# Designing a minibinder against an Ada metal-binding protein

The target was an Ada DNA repair metal-binding domain-containing protein from Pseudomonadota.

Target sequence: MDEDAMWSAVAHRDRDGDGRFVYAVRTTGVYCRPSCPSRRAKRENVAFHPDATAAEAAGFRPCRRCRPNAPPPALT

Starting binder sequence: SSDIDDQIQDALDSAVREAAALGPEAKAQAAEAVEEITQEGGDDPDAVERLVRRAAGNRGLSRRVRRILRRLLRRIRRIIRDWRRRS

The two are predicted to dock like this:
């Protein structure tokens, strides 16, 4: 998935992106799932990672609201 | 996303950058405050304003960080006021 597609998922809080990537916010130091209800960071302050492990290796911690390191909600 | 959302994000990001210029402890304090504001305030500008006001009065933060947050509060209030006049 390219970065434009990942950003579109974040911008629209698209649940289809959940479990496929996470985004890290440089300003706050947290990473989130695409569908996170928290106020969305600007694209220029976001880095994309394939999963929670990669985001944590880069020094980010999990968002307490969307809990991106937990299994995603069921998709049906 | 709306113009008011972008202006609010610019204000929040700027407060963290101002704090970062003071040193790593100030940056950490501001970043933690902004994290809480974004998580709890979401897309509601009035909730963001209330949370910024609470953070600006938090005696657990240094005086310099509280000063940055008070400037942020004034900027957020101006953004919301201008948005209401246009709506």
């Amino acid at each position: 998935m390219d970065e434009d597609a990942m950003w579109s998922a974040v911008a629209h809080r698209d649940r289809d992106g959940d479990g496929r990537f996470v985004y890290a916010v440089r300003t706050t130091g947290v990473y989130c799932r695409p569908s996170c209800p928290s106020r969305r960071a600007k694209r220029e302050n976001v880095a994309f990672h394939p999963d929670a492990t990669a985001a944590e290796a880069a020094g980010f911690r999990p968002c307490r609201r969307c809990r991106p390191n937990a299994p995603p909600p069921a998709l049906t | 996303s709306s113009d008011i959302d972008d202006q609010i994000q610019d204000a929040l990001d700027s407060a963290v950058r101002e704090a970062a210029a003071l040193g790593p402890e100030a940056k950490a304090q501001a970043a933690e405050a902004v994290e809480e504001i974004t998580q709890e305030g979401g897309d509601d500008p009035d909730a963001v304003e209330r949370l910024v006001r609470r953070a600006a009065g938090n005696r657990g933060l240094s005086r310099r960080v509280r000063r940055i947050l008070r400037r942020l509060l004034r900027r957020i209030r101006r953004i919301i006021r201008d948005w209401r006049r246009r709506s």

Every structure and binding outcome described here was computed, not measured.

## Design 1: Ala31Ser and Asp43Asn

Binder Ala31, in helix 2, grazed target Thr27 and Thr28, while Asp43, in the following loop, formed a salt bridge with target Arg13. With serine and asparagine in their places, the design was a far poorer predicted binder than the start, which remained the running best.

No reliable binding arrangement emerged. Asparagine resembles aspartate but lacks its charge, so losing the salt bridge was a plausible cause, although the mutations were not separated.

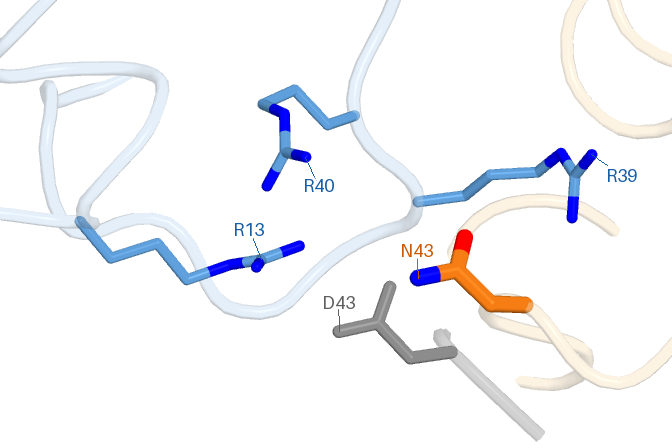
Asp43Asn with target Arg13, Arg39 and Arg40, showing the old side chain in gray, the new one in orange and target residues in blue. Each close-up shows one of several predicted models, with close polar atoms joined by dashes; some don't hold up in repeat predictions, and the text doesn't count them.

## Design 2: Glu35Gln and Gln39Glu

These mutations moved a negative charge one turn along helix 2. Binder Glu35 had rested against target Thr28 and Val30 and paired with Arg61 and Arg64; binder Gln39 had touched target Cys63 and made a backbone hydrogen bond to Arg65. The result was a comparable predicted binder and was not kept.

Gln35 touched target Val30 and hydrogen-bonded to Arg61, while Glu39 engaged both the charge and backbone of target Arg64. Binder Val16 lost contact with target Thr27. Gains and losses may have cancelled.

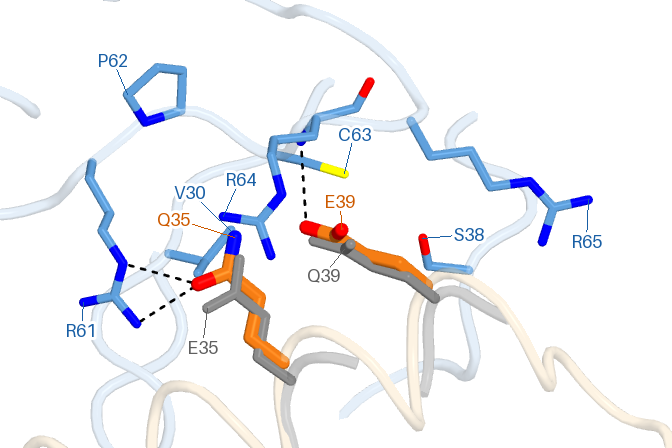
Gln39Glu and Glu35Gln with target Val30, Arg61, Cys63, Arg64 and Arg65.

## Design 3: Ser1Glu, Asp13Ser, Glu35Trp and Asp43Gly

Binder Ser1 brushed target Arg40, binder Asp13 hydrogen-bonded to target Asn45, and binder Glu35 and Asp43 paired with target arginines. Mutating all four gave a much poorer predicted binder, leaving the start as the running best.

The complex could not be modelled confidently. Removing three interface acids probably hurt against this positive surface, but no single mutation could be blamed.

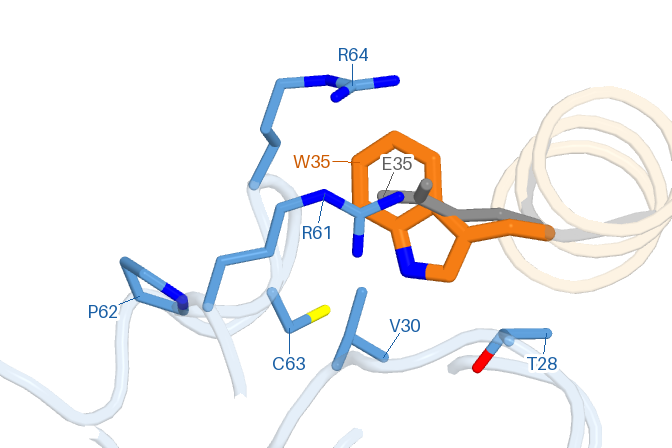
Glu35Trp, overlaid on the earlier design's pose, with target Thr28, Val30, Arg61 and Arg64.

## Design 4: Thr38Met

Binder Thr38, in helix 2, lay against target Arg39, their backbones joined by a hydrogen bond. Methionine here made a better predicted binder, which became the running best.

Met38 preserved both interactions and also reached target Ala41. Its longer, flexible, nonpolar side chain probably covered surface that threonine could not.

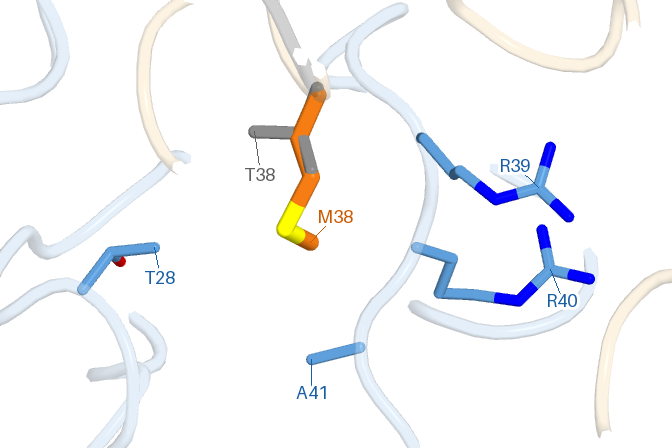
Thr38Met with target Thr28, Arg39, Arg40 and Ala41.

## Design 5: Val16Ile and Pro45Ile

Binder Val16, in helix 1, contacted target Thr27; Pro45, in binder helix 3, had no lasting target partner. The design with isoleucine at both was a better predicted binder, and both mutations joined Met38 in the running best.

Ile16 still met target Thr27, and Ile45 just reached target Arg39, while binder Asp5 and Asp13 lost hydrogen bonds to the target. Fuller nonpolar packing may have helped, but the contacts did not clearly explain the gain.

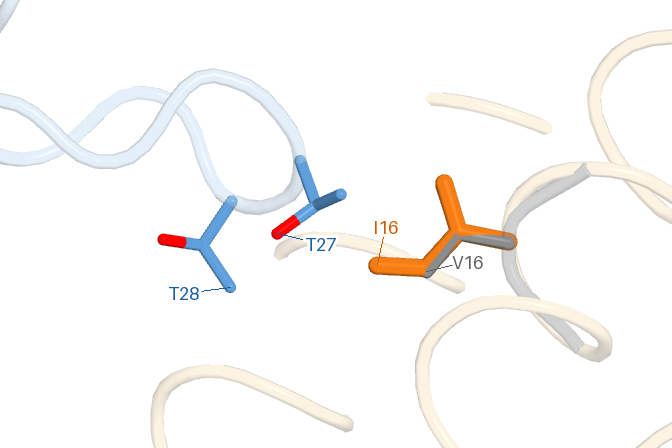
Val16Ile with target Thr27 and Thr28.

## Design 6: Gln39Glu

In the running best, binder Gln39 leaned on target Cys63 and Arg65, with a backbone hydrogen bond to the latter. Glutamate produced neither a better nor a poorer predicted binder and was set aside.

Glu39 retained those contacts, and both it and binder Glu32 formed salt bridges with target Arg64. Such pairs may gain little because the charges must give up favorable interactions with water.

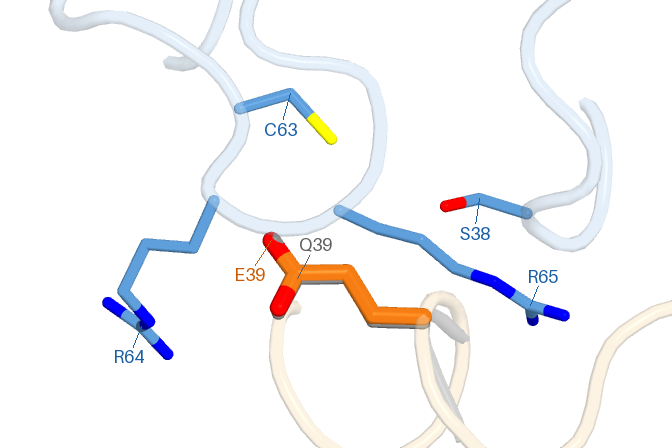
Gln39Glu with target Ser38, Cys63, Arg64 and Arg65.

## Design 7: Glu32Asp, Glu35Gln, Gln39Glu and Gly57Arg

Binder Glu32 (helix 2) and Gly57 (helix 3) lacked persistent target contacts. Binder Glu35 met target Thr28, Val30 and Arg61, and binder Gln39 met target Cys63 and Arg65. Together, the four mutations yielded a better predicted binder, and all entered the running best.

Asp32 and Glu39 both formed salt bridges with target Arg64, and Glu39 also bonded to its backbone. Gln35 exchanged the salt bridge with target Arg61 for a hydrogen bond to Thr28; binder Arg57 found no steady partner. The polar groups of helix 2 perhaps matched the target better, though the credit could not be divided.

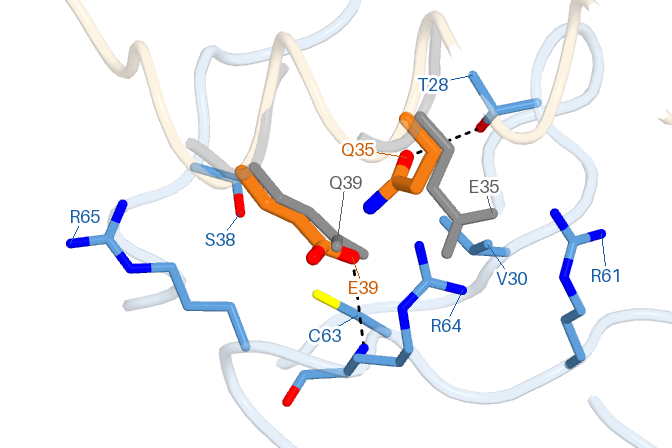
Gln39Glu and Glu35Gln with target Thr28, Val30, Arg61, Cys63, Arg64 and Arg65.

## Design 8: Asp43Trp

Tryptophan replaced the binder's loop aspartate, the partner of target Arg13. This design was a far poorer predicted binder and was dropped.

Trp43 lay against target Arg39 and Arg40 instead, and binder Gln9 lost its hydrogen bond to Arg39. The added packing apparently could not repay the lost polar interactions.

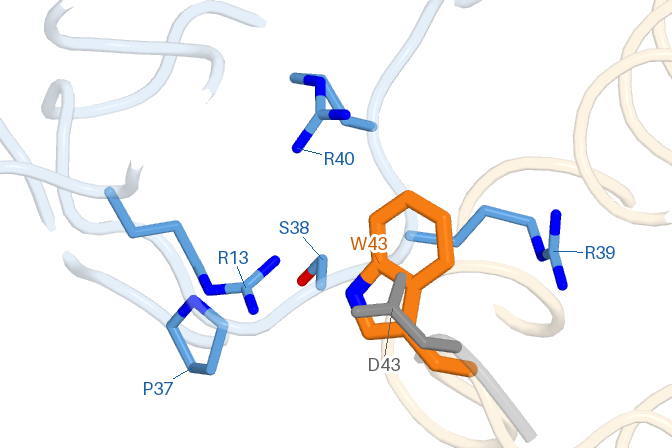
Asp43Trp with target Arg13, Arg39 and Arg40.

## Design 9: Ile8Tyr

Binder Ile8, in helix 1, rested against target Arg39. Tyrosine made the design a much poorer predicted binder, so isoleucine stayed.

The prediction gave no dependable placement. A large, rigid ring may not have fitted where isoleucine met the arginine.

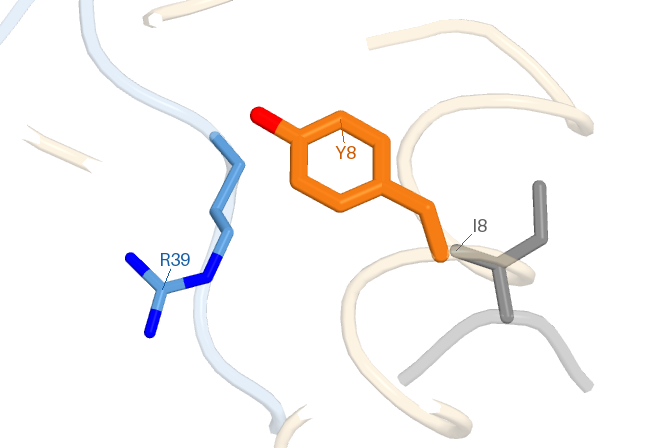
Ile8Tyr with target Arg39.

## Design 10: Gln9Lys

Binder Gln9, in helix 1, hydrogen-bonded to target Arg39 and lay against both Arg39 and Lys42. A far poorer predicted binder resulted from lysine here, and the running best stood.

The binder's position became uncertain. Placing a positive charge beside two positive target residues probably caused repulsion.

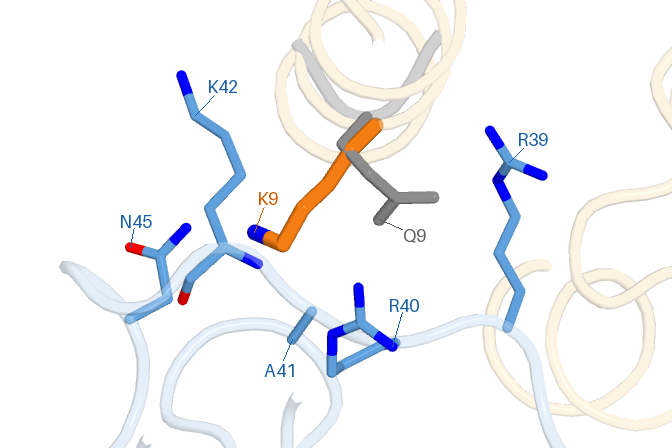
Gln9Lys, overlaid on the earlier design's pose, with target Arg39, Lys42 and Asn45.

## Design 11: Ile16Thr

Binder Ile16 packed against target Thr27. With threonine, the design was a poorer predicted binder and was not retained.

Thr16 only skimmed Thr27. Being smaller and more polar, it probably packed less well, consistent with the earlier gain when isoleucine replaced valine alongside Pro45Ile.

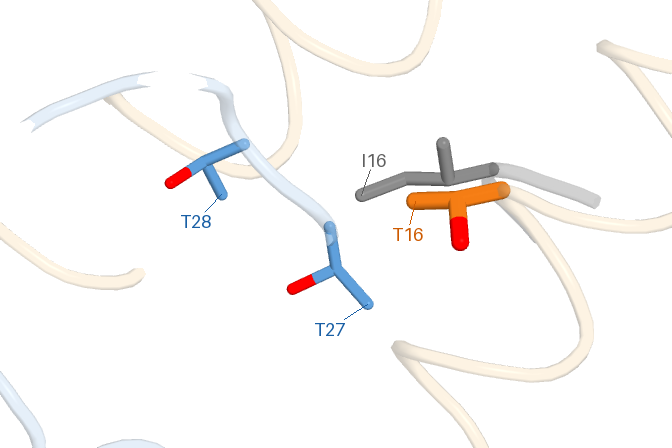
Ile16Thr with target Thr27 and Thr28.

## Design 12: Val34Tyr

Binder Val34, in helix 2, made only glancing contact with target Thr28. The tyrosine design was a much poorer predicted binder, so valine remained.

Tyr34 touched target Thr27 and Thr28 and hydrogen-bonded to Thr27. However, binder Asp13, Gln35 and Glu39 lost interactions with target Thr27, Thr28 and Arg65, respectively. The ring likely made room by displacing useful neighbors.

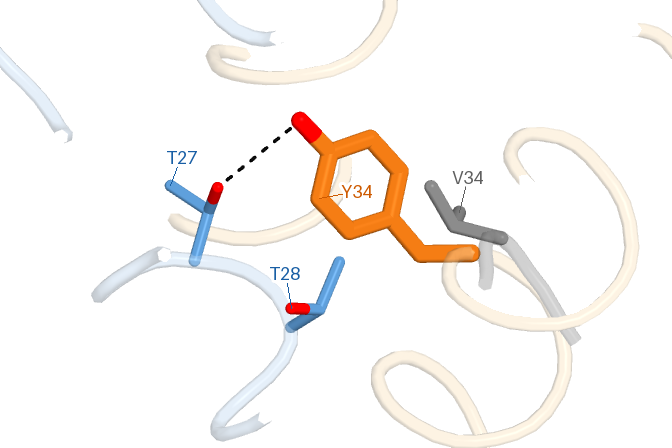
Val34Tyr with target Thr27 and Thr28.

## Design 13: Leu12Val

Binder Leu12, in helix 1, scarcely reached target Arg39. Shortening it to valine gave a far poorer predicted binder, which was discarded.

Val12 had no consistent target contact, but so small a loss hardly explained the outcome. Leucine may have supported the binder's own fold, and it generally favors helices more than valine does.

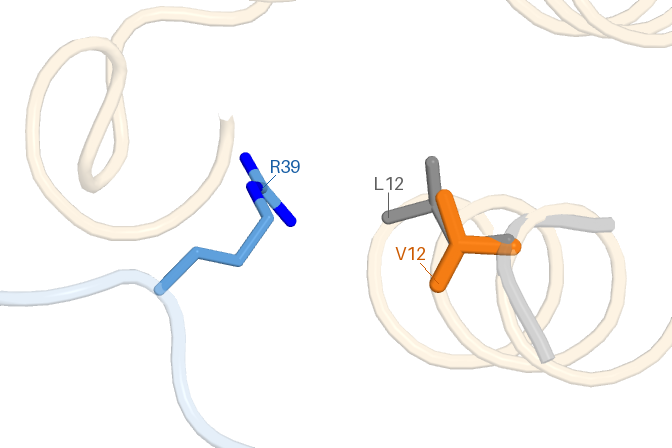
Leu12Val with target Arg39.

## Design 14: Ile8Tyr and Glu36Asp

Binder Ile8 contacted target Arg39, while Glu36, in binder helix 2, lightly touched target Arg64. The double mutant was a far poorer predicted binder and was not carried forward.

No trustworthy complex was predicted. Ile8Tyr alone had behaved likewise, so tyrosine probably sufficed to explain the loss; Glu36Asp did not rescue it.

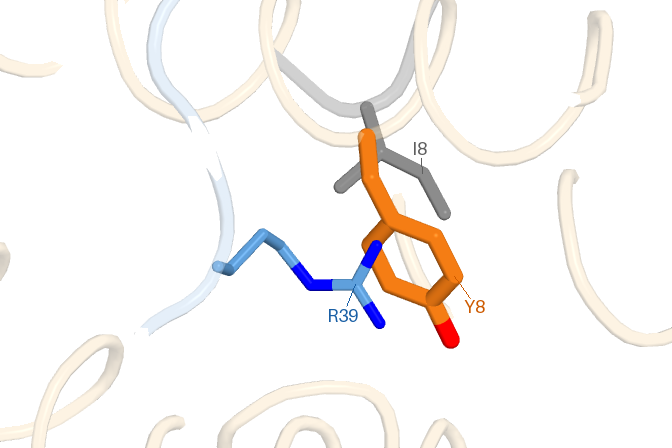
Ile8Tyr beside target Arg39.

## Design 15: Gln9Asp

Aspartate replaced binder Gln9, the neighbor of target Arg39 and Lys42. The design was a poorer predicted binder than the running best, which kept glutamine.

Asp9 formed a salt bridge with target Arg39 and still touched Lys42, but no longer packed against Arg39. Binder Asp13 also lost its packing with target Thr27. Negative charge seemed better tolerated than lysine's positive charge, yet glutamine's reach apparently mattered more than a salt bridge.

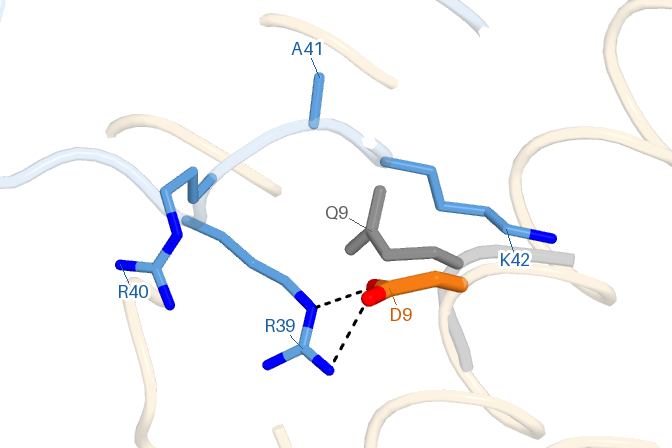
Gln9Asp with target Arg39, Arg40, Ala41 and Lys42.

## Design 16: Asp13Gly

Binder Asp13, in helix 1, touched target Thr27 and hydrogen-bonded to Asn45. Glycine left the design a much poorer predicted binder, and aspartate was retained.

No convincing bound position was found. Glycine removed the side chain and may also have loosened the helix.

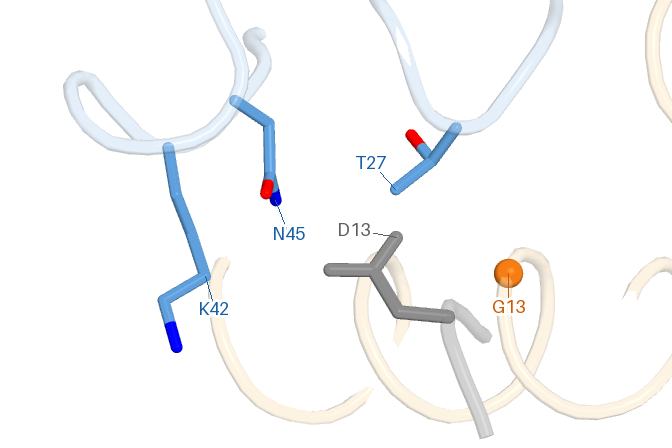
Asp13Gly with target Thr27, Lys42 and Asn45.

## Design 17: Asp43Thr

Binder Asp43, salt-bridged to target Arg13, became threonine. This was a poorer predicted binder, and the running best was unchanged.

Thr43 merely grazed target Arg13 and Arg39, and binder Gln9 lost its hydrogen bond to Arg39. Every design lacking Asp43 had fared worse, suggesting that its charge mattered.

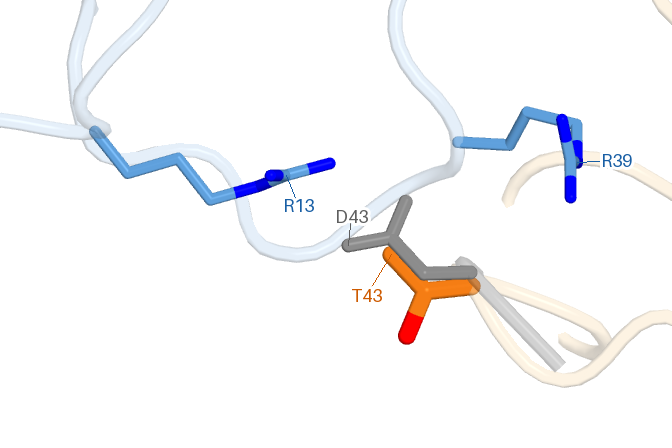
Asp43Thr with target Arg13 and Arg39.

## The final design

Design 7 was the overall best and a far better predicted binder than the start, with a confidently modelled interface. It carried Val16Ile, Glu32Asp, Glu35Gln, Thr38Met, Gln39Glu, Pro45Ile and Gly57Arg.

Final binder sequence: SSDIDDQIQDALDSAIREAAALGPEAKAQAADAVQEIMEEGGDDIDAVERLVRRAARNRGLSRRVRRILRRLLRRIRRIIRDWRRRS

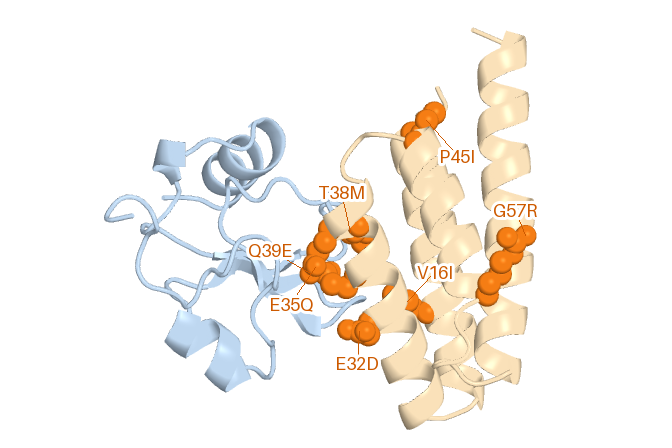
The final complex, with the target in pale blue, the binder in pale orange and side chains differing from the start as orange spheres.

## What this target wanted from a binder

The predictions favored two helices and a loop that surrounded target Arg39 and offered acids to the positive surface. Binder Asp5, Asp10 and Asp43 paired with target Arg39, Lys42 and Arg13, respectively, although only Asp43 was tested. Binder Asp32 and Glu39 at target Arg64, with neutral Gln35 at target Thr28, were favored as part of a combination.

Nonpolar side chains suited binder positions 8, 16 and 38: isoleucine at the first two, against target Arg39 and Thr27, and methionine at the last, reaching target Ala41. Position 9 favored a long, neutral amide, position 13 an aspartate facing target Asn45, and position 12 leucine despite its slight contact.

The predictions disfavored bulky aromatics at binder positions 8, 34 and 43, positive charge at 9, smaller side chains at 9, 12, 13 and 16, and loss of the acid at 43.